# Reading the Interface Between a Minibinder and ZapA

An arginine stands at the edge of a largely hydrophobic site on ZapA, a cell division protein from Pseudomonadota. The site spans helices and strands, and an 88-residue helical minibinder meets it mainly through helices 1 and 3.

Target sequence: MADVAINFNGRSYRFACGDNEVQRLEEIAKYLTGKLEALTREHGNIGDERLMLMAALVVADELFDARADVDELLQGPSDNTDSTEPAATRRTAFG

Starting binder: SEALLIVLLHLLQFARAISEEEAESAVRRIGEVVSGESREFRETVRFIISAFSPEVRRRMREVAEEVLREDPDDEGVRALREIIRAAS

Backbone model:
Amino acid sequence: MADVAINFNGRSYRFACGDNEVQRLEEIAKYLTGKLEALTREHGNIGDERLMLMAALVVADELFDARADVDELLQGPSDNTDSTEPAATRRTAFG
Amino acid sequence: SEALLIVLLHLLQFARAISEEEAESAVRRIGEVVSGESREFRETVRFIISAFSPEVRRRMREVAEEVLREDPDDEGVRALREIIRAAS
Repeated sequence: MADVAINFNGRSYRFACGDNEVQRLEEIAKYLTGKLEALTREHGNIGDERLMLMAALVVADELFDARADVDELLQGPSDNTDSTEPAATRRTAFG
Repeated sequence: SEALLIVLLHLLQFARAISEEEAESAVRRIGEVVSGESREFRETVRFIISAFSPEVRRRMREVAEEVLREDPDDEGVRALREIIRAAS
């Protein structure tokens, strides 16, 4: 059994995990910590809940970018399949 | 906000999972957290999940349903399934 730690704003959180998950969870934890720190620099300390919500949105956007790269690799005719616009429109409608 | 951090960690674990066992572990963990929290917390999780791609949401639903086939009484994963449905 191993632990993964997340250090954020002077707090340390430890999570138990299986030995085969520790490396992957440490990578994810470091990634999350980096996003939270960047958002804190950009927006100030607006509260942990808001920072975590913004980090989740940044992560979702990066997953969208990965799909955009796949579409570009499979680039077909420019006939406006519009799969990308509906997702962006939905996010705007939320706002 | 400790609960939200745990959910974020395991949402990322799910999105990057390389095996069904890892994906199920992530779903079970998220379910445990959401079932112990308020309705306001559940709405926050729904908002986050709605920002993920439709493909990720569909996969989460399928994994949650597989967990419920094995453990039909898992209240946490059942709550998570409803959150995913509401986010879709």

Every structure and binding outcome here is predicted, and none has been measured. Edits always refer to binder residues.

## 1. Ile48Phe/Phe52Val

Binder Ile48 rests on target Leu53 and Ala56, and binder Phe52 on target Ala60. What happens when the first grows and the second shrinks?

Result: By the model, this variant is far less likely to bind than the starting design, and it has no reliable placement. Crowding at position 48 or a gap at 52 could be responsible.

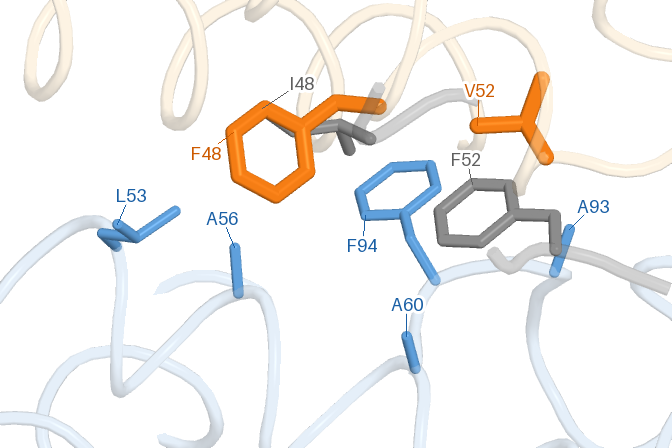
Ile48Phe/Phe52Val near target Leu53, Ala56 and Ala60, with old side chains gray, new ones orange and target residues blue. Dashes in these pictures mark polar contacts in a single prediction; the text counts only contacts that most of the models share.

## 2. Gln13Glu

In helix 1, binder Gln13 hydrogen-bonds to target Glu21 and touches Leu25. How does an acid of similar shape fare?

Result: Predicted binding becomes less likely. The complex is uncertain, but the new carboxylate may repel target Glu21.

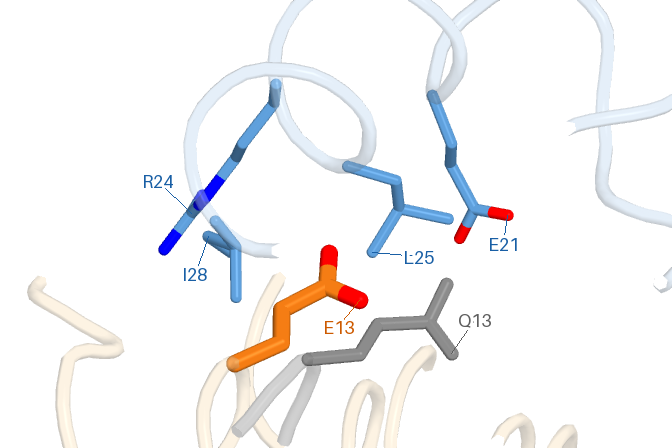
Gln13Glu beside target Glu21, Arg24 and Leu25.

## 3. Ser53Pro

Binder Ser53, in the loop before helix 4, grazes target Arg67. What does proline do here?

Result: The model rates binding less likely and settles on no clear arrangement. Serine's faint contact does not explain the drop.

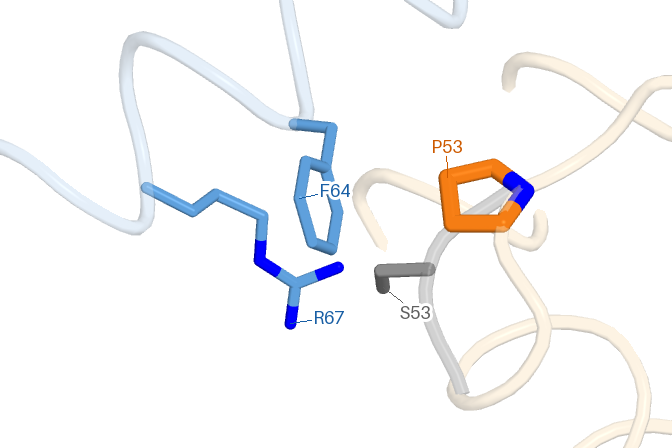
Ser53Pro near target Phe64 and Arg67.

## 4. Leu12Ile/Ala17Glu

Binder Leu12, in helix 1, nestles against target Ile28, Leu32 and Val59, while binder Ala17 brushes target Arg24 from a loop. What follows from moving a branch and adding a charge?

Result: This variant is much less likely to bind, by the model. Isoleucine may fit the hydrophobic patch poorly, though neither edit is tested alone.

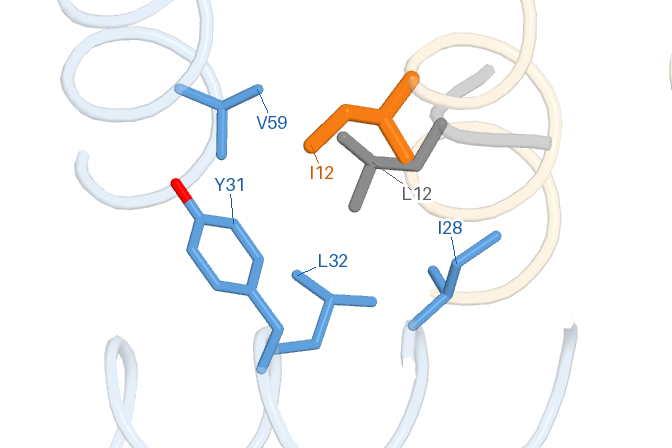
Leu12Ile, overlaid on the earlier pose, among target Ile28, Tyr31, Leu32 and Val59.

## 5. Ser1His/Glu22Gln

Binder Ser1 scarcely reaches target Glu49 and Met52, and binder Glu22, in helix 2, forms a salt bridge with target Arg24. How do a ring and a neutral amide compare?

Result: The computed likelihood of binding falls sharply. Losing the charge opposite Arg24 is a plausible cause, although the histidine may contribute.

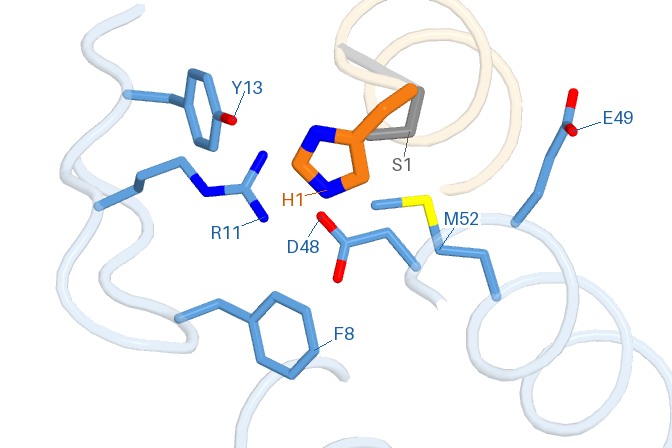
Ser1His, overlaid on the earlier pose, near target Glu49 and Met52.

## 6. Arg16Ala

Binder Arg16 ends helix 1, touching target Ile28 and making a backbone hydrogen bond with target Arg24. What if it is trimmed to alanine?

Result: Binding is less likely in the model. A backbone bond need not depend on the side chain, so lost packing may matter more.

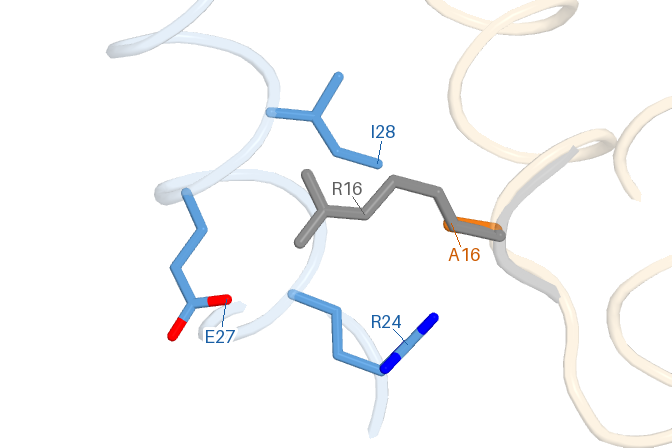
Arg16Ala, overlaid on the earlier pose, beside target Arg24, Glu27 and Ile28.

## 7. Leu9Tyr

Midway along helix 1, binder Leu9 sits among target Phe15, Leu25, Ile28 and Ala29. How does tyrosine fare there?

Result: The model finds binding far less likely and cannot place the binder reliably. The pocket is probably too tight for a ring tipped with a hydroxyl.

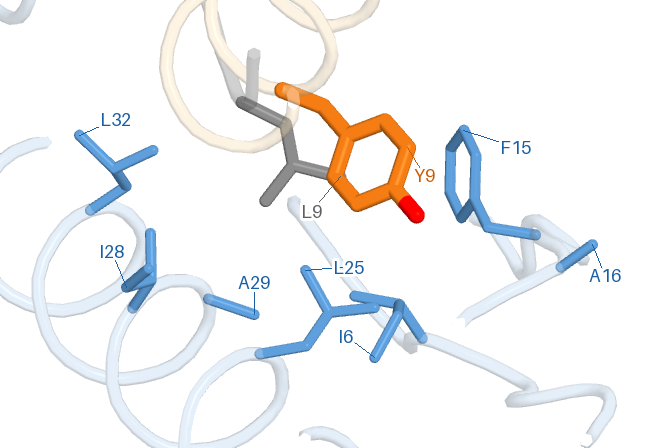
Leu9Tyr among target Phe15, Leu25, Ile28 and Ala29.

## 8. Leu5Met

Binder Leu5, one turn earlier, contacts target Ile6, Tyr13 and Met52. What does another hydrophobic residue change?

Result: Methionine makes predicted binding less likely, perhaps because its flexible chain packs less snugly. The starting binder remains the best design so far.

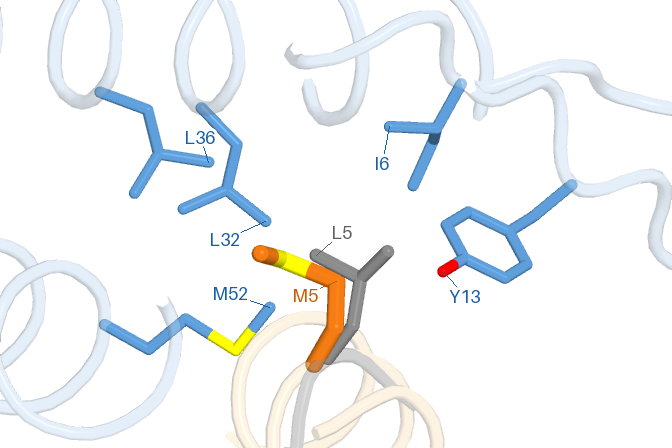
Leu5Met, overlaid on the earlier pose, near target Ile6, Tyr13 and Met52.

## 9. Ile18Glu/Ser53Pro

Binder loop residues Ile18 and Ser53 lightly touch target Arg24 and Arg67, respectively. What comes of pairing a glutamate with the proline?

Result: This variant is far more likely to bind, by the model, and both edits carry forward. Glu18 packs against target Arg24 and forms a salt bridge with it. Pro53 meets target Leu63 and Phe64, and binder Pro54 also reaches Phe64. Since the proline alone scores worse, the new charge pair probably matters, either by itself or in concert with it.

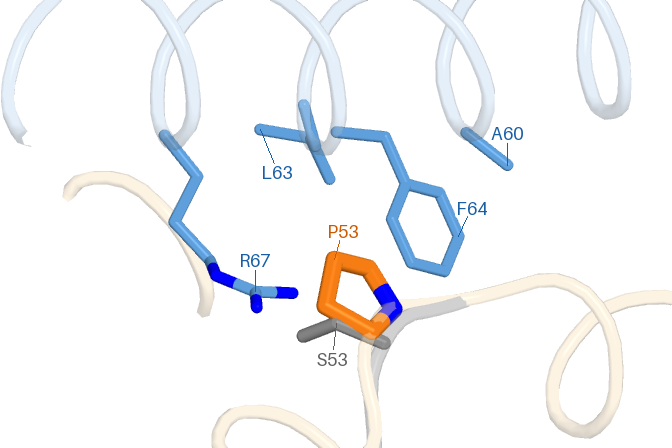
Ser53Pro beside target Leu63, Phe64 and Arg67.

## 10. His10Asn/Phe47Tyr

Binder His10, in helix 1, touches target Leu25, while binder Phe47, in helix 3, lies against target Leu53 and Leu57. What happens with a smaller amide and an added hydroxyl?

Result: Modelled binding is much less likely than for the best design so far. Either edit could disturb packing against these leucines.

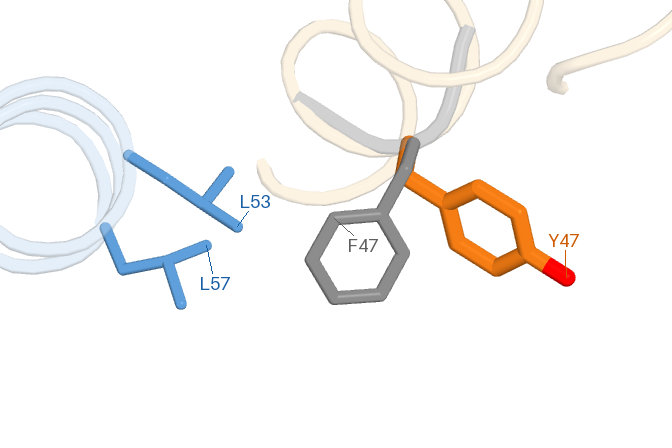
Phe47Tyr, overlaid on the earlier pose, against target Leu53 and Leu57.

## 11. Ser1Arg/Glu2Ser

Binder Ser1 skims target Asp48, Glu49 and Met52, and binder Glu2 leans on target Tyr13. How does a more positive N-terminus fare?

Result: Binding becomes far less likely, by the model, with no dependable complex. Serine may lose the Tyr13 contact, or arginine may be too bulky despite the nearby acids.

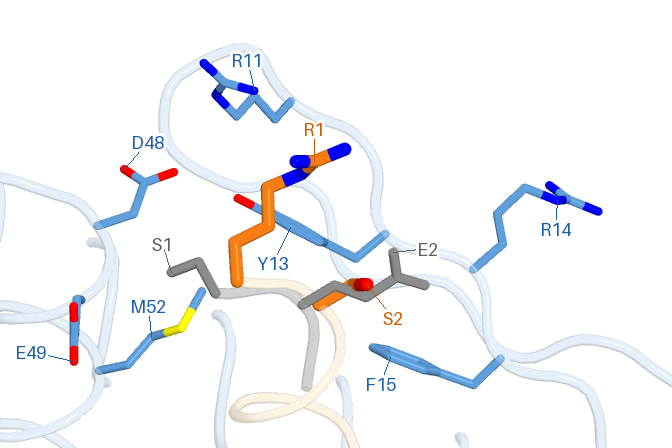
Ser1Arg/Glu2Ser, overlaid on the earlier pose, near target Tyr13, Asp48 and Glu49.

## 12. Ile6Glu

Binder Ile6, in helix 1, lies against Phe15 on a target strand. What if it becomes an acid?

Result: The model judges binding far more likely, and the edit is kept. Glu6 still touches Phe15, while binder Leu9 loses contact with target Ala29, so the contacts do not explain the gain. Perhaps glutamate's carbon stem packs while its charge faces water.

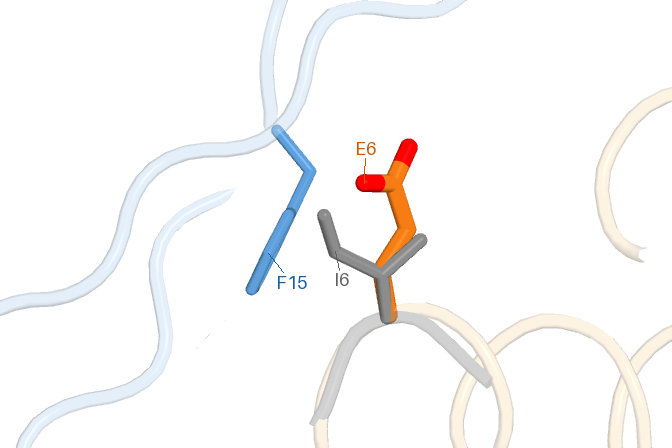
Ile6Glu against target Phe15.

## 13. Leu4His

Binder Leu4, early in helix 1, rests on target Met52. How does histidine compare?

Result: The variant is predicted to be much less likely to bind than the best design so far. His4 still reaches Met52, so the cost may lie in putting a polar ring on a hydrophobic surface.

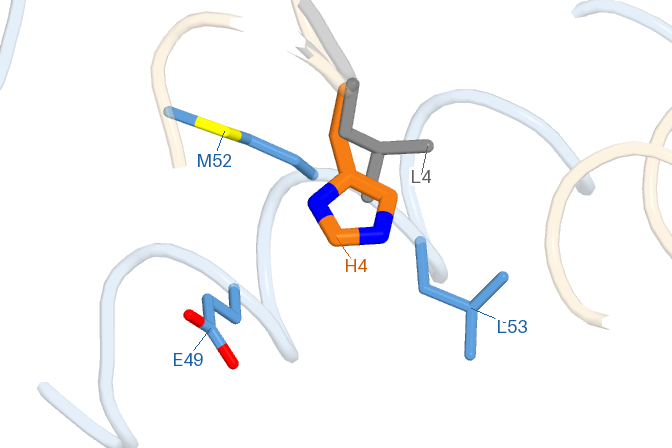
Leu4His near target Glu49, Met52 and Leu53.

## 14. Glu55Asp

In helix 4, binder Glu55 packs against target Arg67 and forms a salt bridge with it. Does the acid's length matter?

Result: Binding is about equally likely, by the model, and the edit is not kept. Asp55 preserves both interactions, suggesting that either acid serves, though binder Phe47 loses contact with target Leu53.

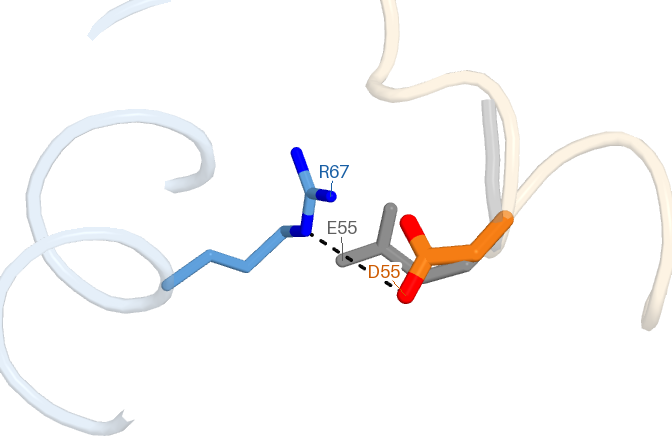
Glu55Asp beside target Arg67.

## 15. Leu5Asp

Binder Leu5 now contacts target Ile6, Tyr13, Phe15 and Met52. What does an acid do at this position?

Result: Predicted binding is far less likely, and the placement is uncertain. Burying a charge in this hydrophobic cluster probably costs more than methionine's change of shape.

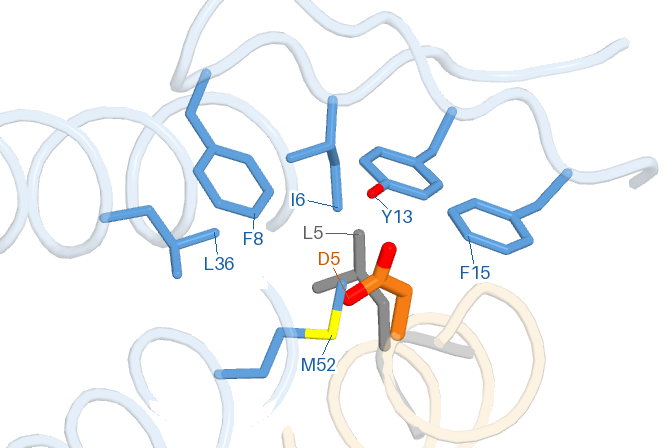
Leu5Asp, overlaid on the earlier pose, among target Ile6, Tyr13, Phe15 and Met52.

## 16. Glu2Asp/Glu6Ile

Binder Glu2 touches target Tyr13 and Phe15, and binder Glu6 shares Phe15. What follows from shortening one and returning the other to isoleucine?

Result: By the model, binding is much less likely. Undoing variant 12 could account for this, leaving the effect of Asp2 unknown.

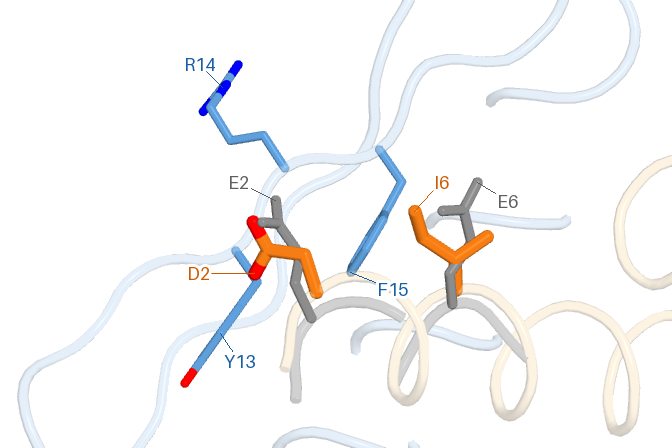
Glu2Asp/Glu6Ile, overlaid on the earlier pose, near target Tyr13, Arg14 and Phe15.

## What ZapA wants from a binder

The best design overall is variant 12, which carries Ile6Glu/Ile18Glu/Ser53Pro and is predicted to be far more likely to bind than the start.

Final binder: SEALLEVLLHLLQFARAESEEEAESAVRRIGEVVSGESREFRETVRFIISAFPPEVRRRMREVAEEVLREDPDDEGVRALREIIRAAS

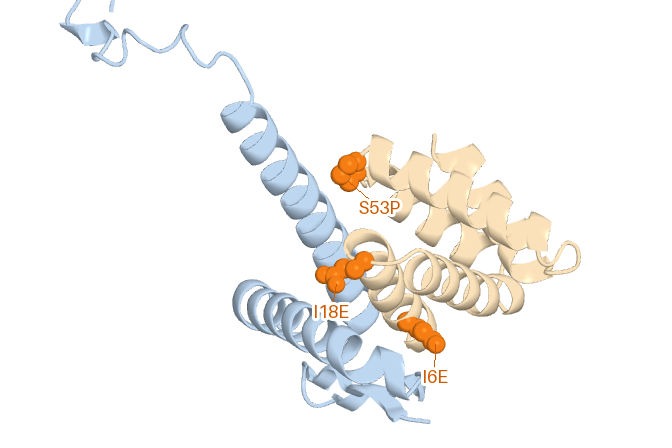
The final complex, with the target pale blue, the binder pale orange and the side chains from Ile6Glu/Ile18Glu/Ser53Pro as orange spheres.

The predictions favor leucines at binder positions 4, 5, 9 and 12, which join Leu8 in a hydrophobic stripe running from target Met52 to Ile28. Binder Phe47, Ile48, Phe52 and Pro53 extend the packing along the target helix from Leu53 to Phe64, although the proline is favored only alongside Glu18.

Around this core, the predictions favor glutamates at binder positions 18 and 22 facing target Arg24, either acid at 55 facing Arg67, and glutamate at 6 beside Phe15. They also prefer neutral glutamine at binder position 13 and the long arginine at 16. They disfavor charges or polar rings within the leucine stripe, and an acid opposite target Glu21.